The target is the bacterial nitrogen regulatory protein P-II: MKLLRVEIIANRSIEEDMHDAFRKAGIVRHYTKFPVVHGVGTSGPRRGDHVWPEENFVLTTYCEEEELDAIVDVVRELKDFFCDEGIKVFVSKAKEIL

The starting design is an 89-residue minibinder: SERMLRRLRDQFLRALRKRAPGMSEEEIRELVDEFIRDLGENFEEGFKLMEKFLEKVAERMRKYTDDEEEIEKVLDHLFKPFLWAMKMQ

This is the structural model for those sequences.
Amino acid sequence: MKLLRVEIIANRSIEEDMHDAFRKAGIVRHYTKFPVVHGVGTSGPRRGDHVWPEENFVLTTYCEEEELDAIVDVVRELKDFFCDEGIKVFVSKAKEIL
Amino acid sequence: SERMLRRLRDQFLRALRKRAPGMSEEEIRELVDEFIRDLGENFEEGFKLMEKFLEKVAERMRKYTDDEEEIEKVLDHLFKPFLWAMKMQ
Repeated sequence: MKLLRVEIIANRSIEEDMHDAFRKAGIVRHYTKFPVVHGVGTSGPRRGDHVWPEENFVLTTYCEEEELDAIVDVVRELKDFFCDEGIKVFVSKAKEIL
Repeated sequence: SERMLRRLRDQFLRALRKRAPGMSEEEIRELVDEFIRDLGENFEEGFKLMEKFLEKVAERMRKYTDDEEEIEKVLDHLFKPFLWAMKMQ
């Protein structure tokens, strides 16, 4: 079994909904979350002052492939209900050294 | 709950700002705040209130577009977050 690092980047508008869904599914019991306060557009942070900037969060968790499948299922359901909200999931191989 | 209502309000504002062509910020806030207030005061009537809200949104959008399919897509984008909120209660 290979250890995987799962990184979720999503709009803060669904942050609590995502946590509720993970809790209900009994997954992502251990995670690190970076509450990103600003989305920076391609024109830079100085150009976003006339538009509400996107606020995203980054959630990371380490799991095995079986839990990854469950995470993806939950996120797919979220995307179905929150069609306009950006949610991206990235996965990479990981090795816990310490 | 007040947390659910705040989340739903923010989600509706975001959806209409993104997808309701021509509607002003004031029009959007008026529609959303009226619904959220009504839902908070009479939660058990939630689906009836949502239906009325969707009708008002559609009526306002018709001032700015003739595309009924686009209107239906916007209503769906509002209804799905509402369904999620009711499901998780």

The site on the target is largely acidic. Glu16, Asp17 and Asp20 lie along a helix, while Glu54, Asp84 and Glu85 sit in loops. Beside them, target Ala21, Leu78, Phe81 and Phe82 form a hydrophobic patch. The binder meets this surface with its first and fourth helices.

Nothing here is measured in a laboratory: every structure and outcome is computed. Each mutant carries one or two swaps in the binder and is compared with the current lead, the best design so far.

## Mutant 1: Trp84Phe

The modeled complex suggests that Trp84Phe loosens binding relative to the starting design. The tryptophan, on helix 4, spans the hydrophobic patch and hydrogen bonds to target Asp17. Phenylalanine keeps much of the packing but no longer reaches target Ala21 or Glu77, and it has no ring NH to donate. Its smaller surface probably covers the patch less well, and tryptophan stays.

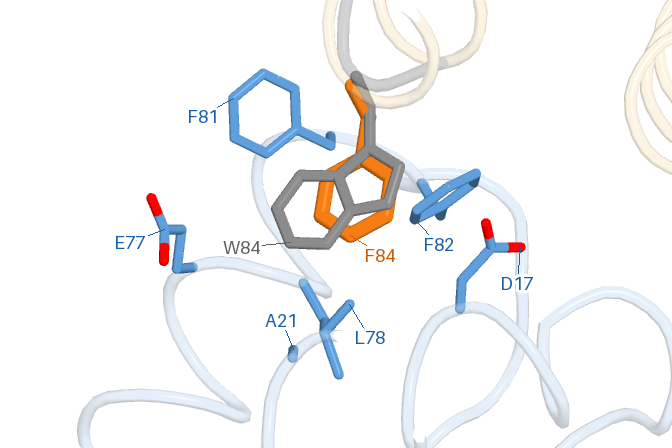
Trp84Phe, with the old side chain in gray, the new one in orange, and target Asp17, Ala21, Glu77, Leu78, Phe81 and Phe82 in blue. In every panel, a dashed line is a polar contact in that particular model; only those that persist from model to model count as bonds in the text.

## Mutant 2: Ala15Val and Pro81Leu

Ala15Val with Pro81Leu is predicted to be detrimental to binding. On helix 1, valine loses alanine's light touch on target Asp84. On helix 4, leucine lies against target Phe81, whereas proline meets Phe82. The binder shifts, rearranging the contacts of its Arg3 and Arg7. Either swap could be responsible, and the pair is dropped.

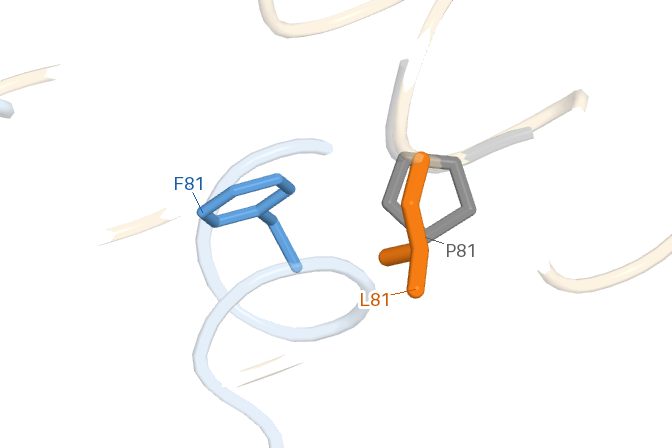
Pro81Leu beside target Phe81, with the old binder laid onto the new pose.

## Mutant 3: Ala15Leu and His77Ser

Think of Ala15Leu with His77Ser as a large downgrade in predicted binding. In the lead, binder Ala15 grazes target Asp84, while His77 on helix 4 hydrogen bonds to it and also rests against target Cys83. The mutant cannot be placed reliably on the target, so crowding by leucine is only a possibility. The lead stands.

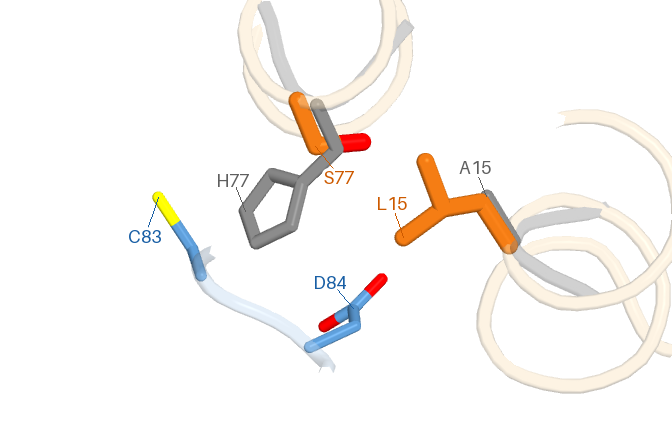
Ala15Leu and His77Ser near target Cys83 and Asp84, with the mutant laid onto the earlier pose.

## Mutant 4: Arg14Leu and Arg19Tyr

In the modeled complex, Arg14Leu with Arg19Tyr loosens binding. Both arginines project from helix 1, with Arg14 forming salt bridges to target Glu54 and Glu85, and Arg19 to target Asp84. Their uncharged replacements hardly reach the target. A new bridge from binder Arg6 to target Glu16 apparently cannot make up for the lost charge pairing, so both arginines remain.

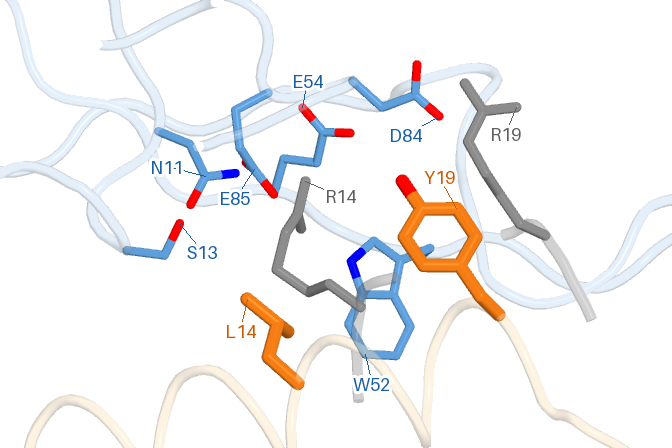
Arg14Leu and Arg19Tyr with target Ser13, Glu54, Asp84 and Glu85.

## Mutant 5: Arg14Tyr and Leu83Phe

Arg14Tyr with Leu83Phe is expected to be severely detrimental to binding. The first swap removes the charge that pairs with target Glu54 and Glu85, and the second enlarges a helix 4 side chain lying against target Phe81. No dependable arrangement of the complex emerges to show what the new rings do. The mutant is set aside.

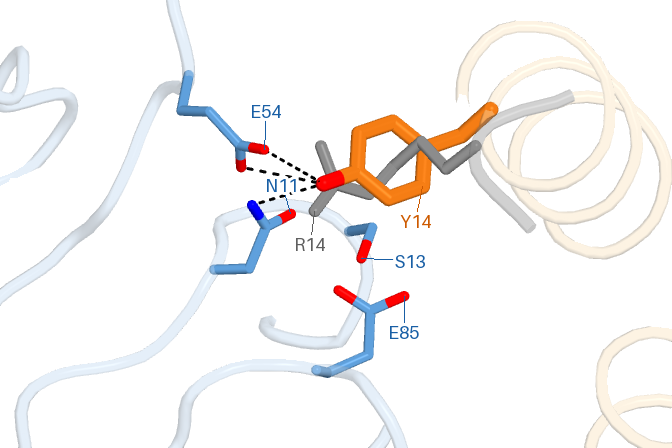
Arg14Tyr with target Asn11, Ser13, Glu54 and Glu85.

## Mutant 6: Ala15Arg and Arg17Ile

Ala15Arg with Arg17Ile amounts to a predicted downgrade. Both helix 1 positions gain contacts: Arg15 forms a salt bridge with target Glu85, and the backbone of Ile17 hydrogen bonds to target Arg47. However, binder Lys18, Arg19 and His77 each lose an interaction with target Asp84. Disturbing that loop contact may outweigh the gains, and neither swap is kept.

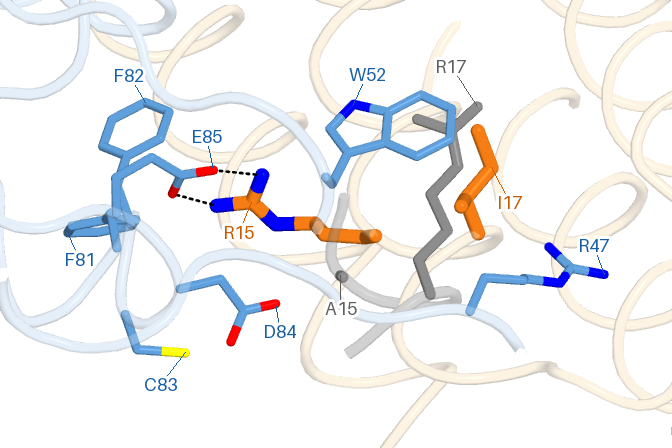
Ala15Arg and Arg17Ile with target Arg47, Trp52 and the stretch from Phe81 to Glu85.

## Mutant 7: Arg14Tyr

The modeled complex suggests that Arg14Tyr alone weakens binding. Tyrosine only brushes target Glu54, where arginine bridges both Glu54 and Glu85, and hydrogen bonds from binder Lys18 and Trp84 also disappear. This single swap argues for a positive charge at position 14, so arginine stays. The steeper decline in mutant 5 suggests that Leu83Phe adds a cost there.

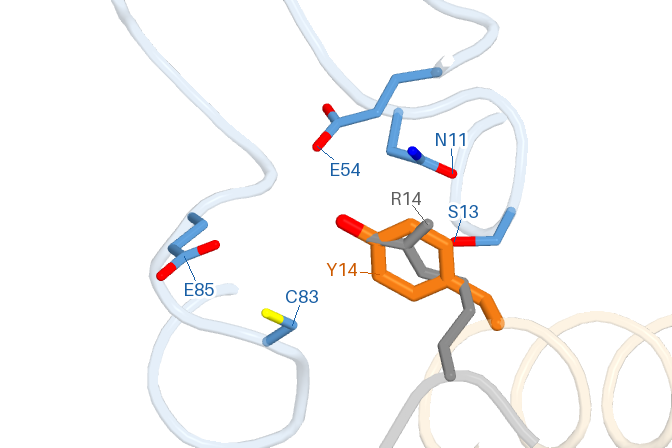
Arg14Tyr among target Asn11, Ser13, Glu54, Cys83 and Glu85.

## Mutant 8: Glu45Lys and His77Ser

Glu45Lys with His77Ser is predicted to be neutral for binding. Binder position 45 lies in a loop and makes no lasting target contact in either form. Serine gives up histidine's packing and hydrogen bond, keeping only a faint touch on target Asp84. That tolerance points to Ala15Leu as the likelier problem in mutant 3. The lead is unchanged.

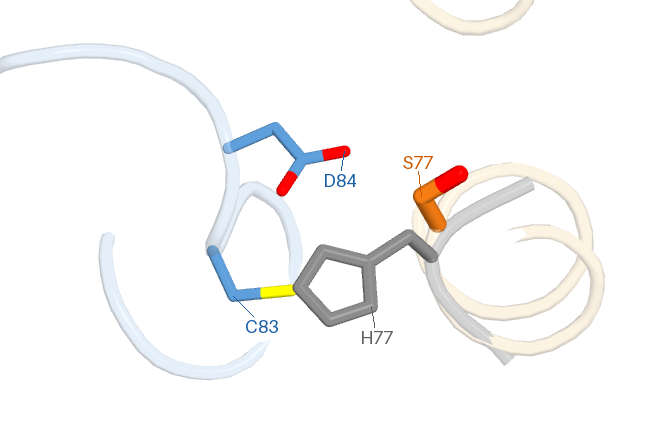
His77Ser beside target Cys83 and Asp84.

## Mutant 9: Pro21Lys and Pro81Leu

Think of Pro21Lys with Pro81Leu as an upgrade to predicted binding. Binder position 21, in a loop, stays clear of the target. Leu81 keeps proline's contact with target Phe82, offering more hydrophobic surface and a backbone better suited to a helix. Salt bridges also rearrange, with binder Arg3 taking over target Asp20 from Arg7.

Pro81Leu also appears in mutant 2, so its effect may depend on its partner, and neither swap can take sole credit. Both enter the new lead.

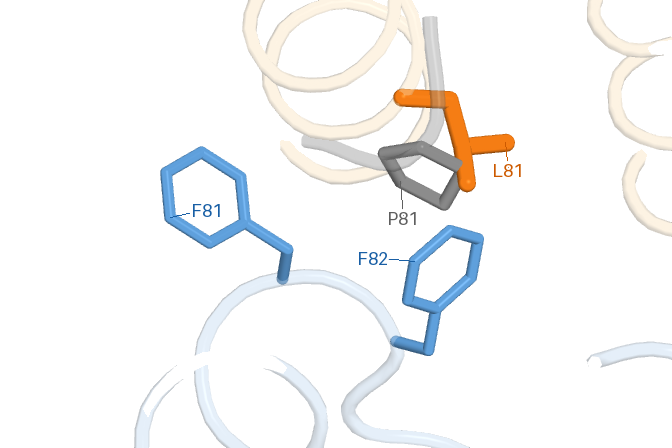
Pro81Leu with target Phe81 and Phe82.

## Mutant 10: Arg3Leu and Arg7Ala

Modeling suggests that Arg3Leu with Arg7Ala greatly loosens binding. In the current lead, these helix 1 arginines between them pair with target Glu16, Asp17 and Asp20. With nonpolar replacements, the binder has no trustworthy placement, plausibly because those salt bridges anchor this end of the helix. The swaps are discarded.

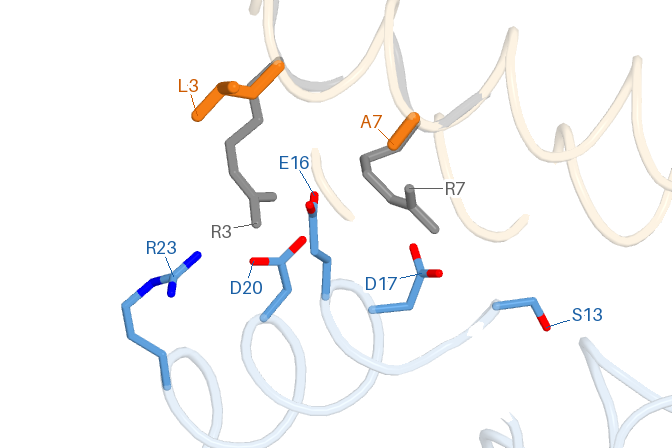
Arg3Leu and Arg7Ala near target Ser13, Glu16, Asp17, Asp20 and Arg23, with the mutant laid onto the earlier pose.

## Mutant 11: Leu83Val and Met88Lys

Leu83Val with Met88Lys is expected to hurt binding. On helix 4, valine loses leucine's light contact with target Phe81. Lysine trades methionine's packing against target Asp20, Ala21 and Lys24 for salt bridges to Asp17 and Asp20. The binder shifts and loses bridges from its Arg3 and Arg6, so new charge pairs need not bring a net gain. The lead stands.

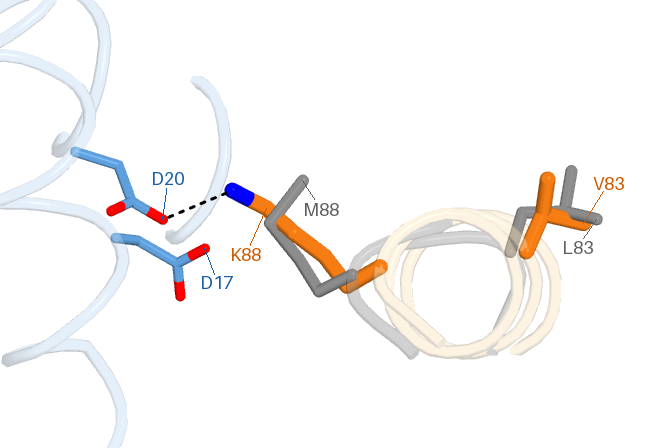
Leu83Val and Met88Lys with target Asp17 and Asp20, the old binder laid onto the new pose.

## Mutant 12: Gln11His

Gln11His is a large upgrade to predicted binding. Glutamine, midway along helix 1, hydrogen bonds to target Asp17 and the Ser13 backbone and touches target Phe82. Histidine gives up the backbone bond, keeps the other contacts and adds packing against Asp17. Binder Lys80 also gains a hydrogen bond to the backbone of target Asp80. A flat, polar ring seems well suited to this border between acidic and aromatic surfaces, and His11 joins the lead.

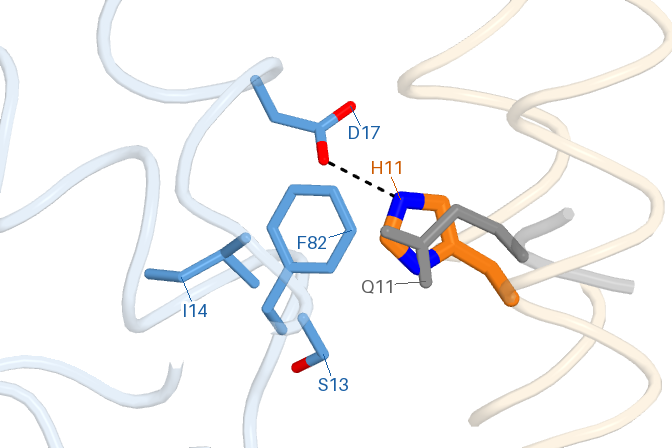
Gln11His with target Ser13, Ile14, Asp17 and Phe82.

## Mutant 13: Asp10Glu

The modeled complex suggests that Asp10Glu leaves binding essentially unchanged. Although position 10 neighbors His11 on helix 1, neither acid makes a lasting contact with the target, and the charge is conserved. Aspartate stays.

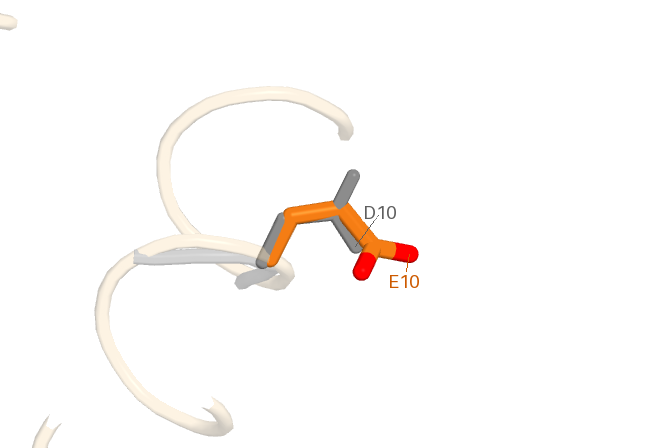
Asp10Glu, with no target residue close enough to be drawn.

## Mutant 14: Arg19Leu and His77Lys

Arg19Leu with His77Lys is predicted to be neutral. Leucine loses the salt bridge to target Asp84, while lysine forms one to the same residue from helix 4, so one may compensate for the other. Binder Lys18 also loses its bridge to target Glu85, and binder Lys80 its bond to the target backbone, with no evident net cost. The pair is not adopted.

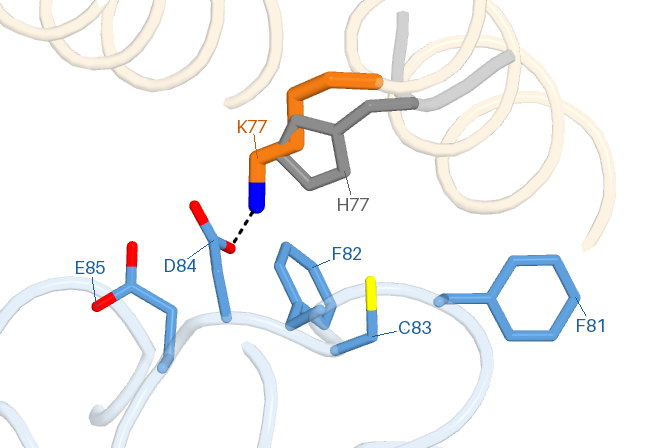
His77Lys beside the target stretch from Phe81 to Glu85.

## Mutant 15: Lys18Met and Lys80Gln

Think of Lys18Met with Lys80Gln as a large predicted downgrade. On helix 1, methionine exchanges a salt bridge with target Glu85 for contact with target Ser43. On helix 4, glutamine loses the backbone bond to target Asp80 and only skims target Phe81. Binder Arg14 also loses a hydrogen bond to target Ser13.

Mutant 14 sheds the same lysine contacts without net harm, so those alone do not explain the drop. Removing two positive charges near an acidic surface may matter more. Both lysines stay.

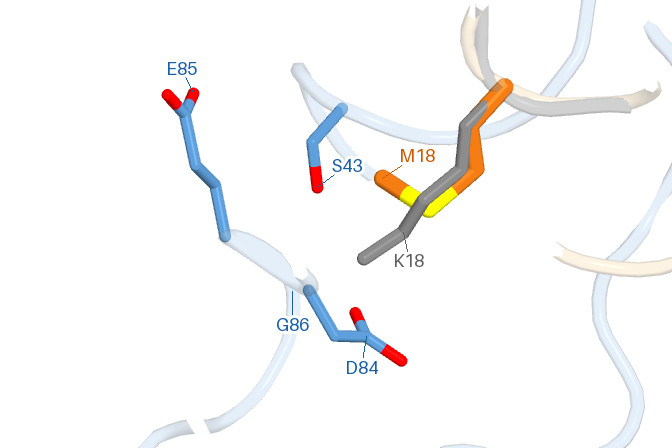
Lys18Met with target Ser43, Asp84, Glu85 and Gly86, the old binder laid onto the new pose.

## Mutant 16: Glu69Lys

In the modeled complex, Glu69Lys makes no appreciable difference to binding. This helix 4 position has no stable target contact with either charge. Positive charge added outside the interface appears to offer little, and the swap is left behind.

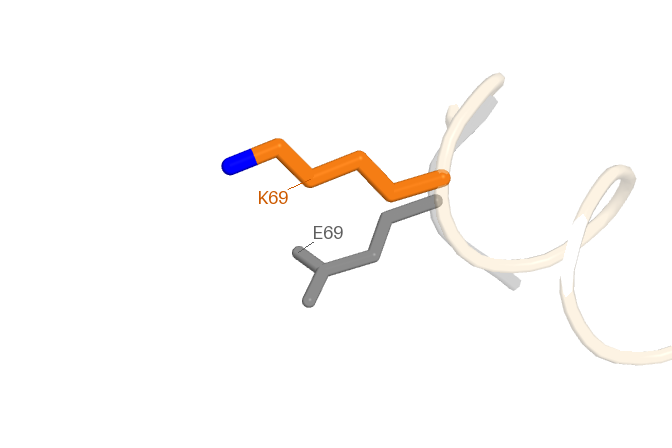
Glu69Lys, with no target residue near enough to be shown.

## Mutant 17: Arg3Gln and Arg7Gly

Arg3Gln with Arg7Gly is expected to be detrimental to binding. Glutamine only grazes target Glu16 and Asp20, while glycine loses the bridges to target Glu16 and Asp17 and may also destabilize helix 1. The decline is milder than in mutant 10, though both the replacements and the lead differ. Both results suggest that this acidic helix needs positive partners, and the arginines remain.

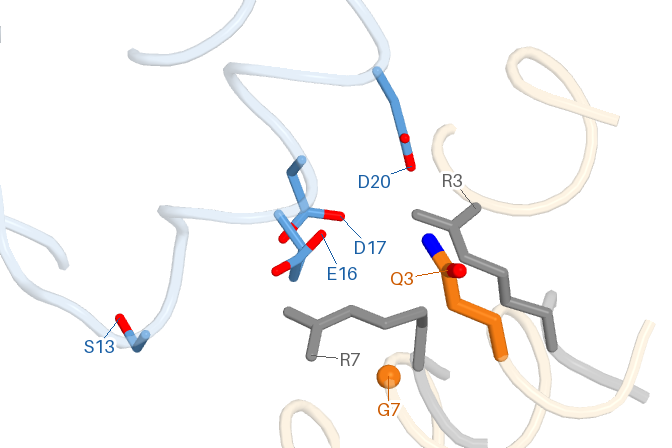
Arg3Gln and Arg7Gly with target Ser13, Glu16, Asp17 and Asp20.

## Mutant 18: Leu16Lys and Arg17Tyr

Leu16Lys with Arg17Tyr is a downgrade in predicted binding. Both original helix 1 residues lightly touch target Arg47. Afterward, lysine grazes target Asp84 and tyrosine has no lasting contact. The cost may be indirect, since binder Arg14 loses hydrogen bonds to target Asn11 and Ser13, and binder Lys18 loses its bridge to target Glu85. Neither swap is kept.

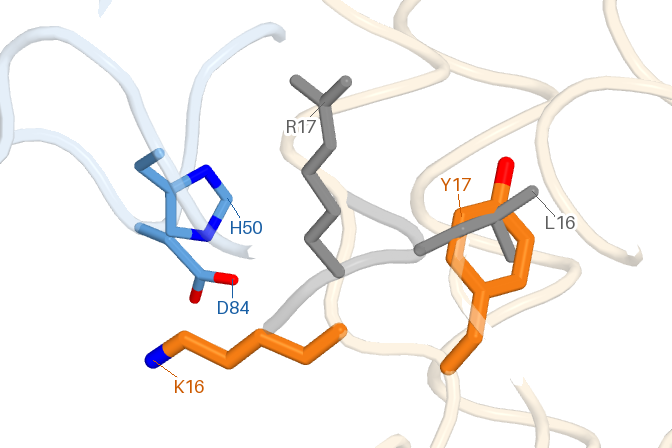
Leu16Lys and Arg17Tyr with target His50 and Asp84, the old binder laid onto the new pose.

## Mutant 19: Lys48Glu and His77Ser

The modeled complex suggests that Lys48Glu with His77Ser tightens binding. Binder position 48, on helix 3, stays out of the interface. In the current lead, His77 simply rests against target Asp84, whereas serine hydrogen bonds to it. Binder Lys18 and Arg19 also regain interactions with Asp84, although binder Lys80 loses its bond to the target backbone.

A small hydroxyl side chain may let this region fit better. Yet His77Ser brings no gain in mutant 8, with another partner and an earlier lead, so any benefit appears to depend on context or on Lys48Glu. Both swaps are kept.

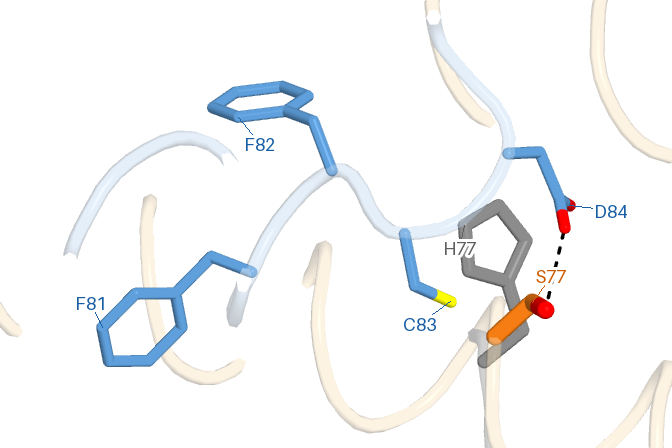
His77Ser with target Phe81, Phe82, Cys83 and Asp84.

## What the target wants from a binder

The best design carries Gln11His, Pro21Lys, Lys48Glu, His77Ser and Pro81Leu. Its interface is modeled with confidence, and it is predicted to bind far better than the starting design.

Its sequence is: SERMLRRLRDHFLRALRKRAKGMSEEEIRELVDEFIRDLGENFEEGFELMEKFLEKVAERMRKYTDDEEEIEKVLDSLFKLFLWAMKMQ

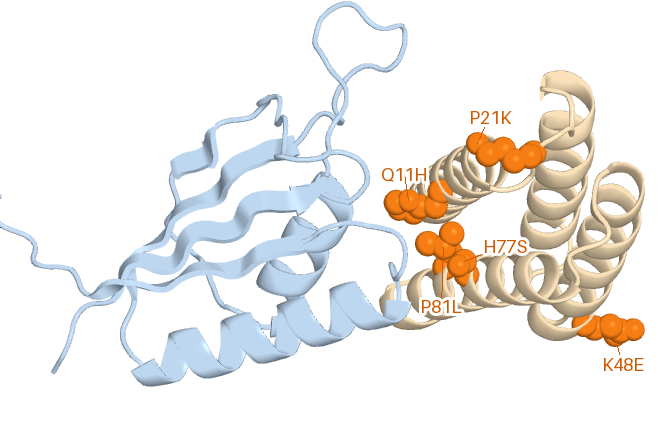
The whole final complex, with the target in pale blue, the binder in pale orange, and side chains that differ from the start as orange spheres.

The predictions favor long, positive side chains along binder helix 1. Arg3 and Arg7 meet target Glu16, Asp17 and Asp20, Arg14 meets target Glu54 and Glu85, and Lys18 and Arg19 meet target Asp84. At position 11 they favor histidine, which can hydrogen bond to target Asp17 while lying against Phe82. This is the only gain traced to a single swap.

On helix 4, they favor broad coverage of the hydrophobic patch, with the large ring of Trp84 flanked by Leu81, Leu83 and Met88. Binder Lys80 lies against target Phe81, and binder Lys87, which is never swapped, pairs with target Glu77. Position 77 accepts several polar side chains facing target Asp84.

The predictions disfavor stripping charge from binder position 14 or from the pairs at 3 and 7 or 18 and 80, and they disfavor shrinking Trp84. Larger residues at position 15 and replacements at 16, 17, 83 and 88 also fare poorly, though all are seen only in double mutants. Extra positive charge is not enough in itself: it appears to help where it meets a target acid without displacing the contacts around it.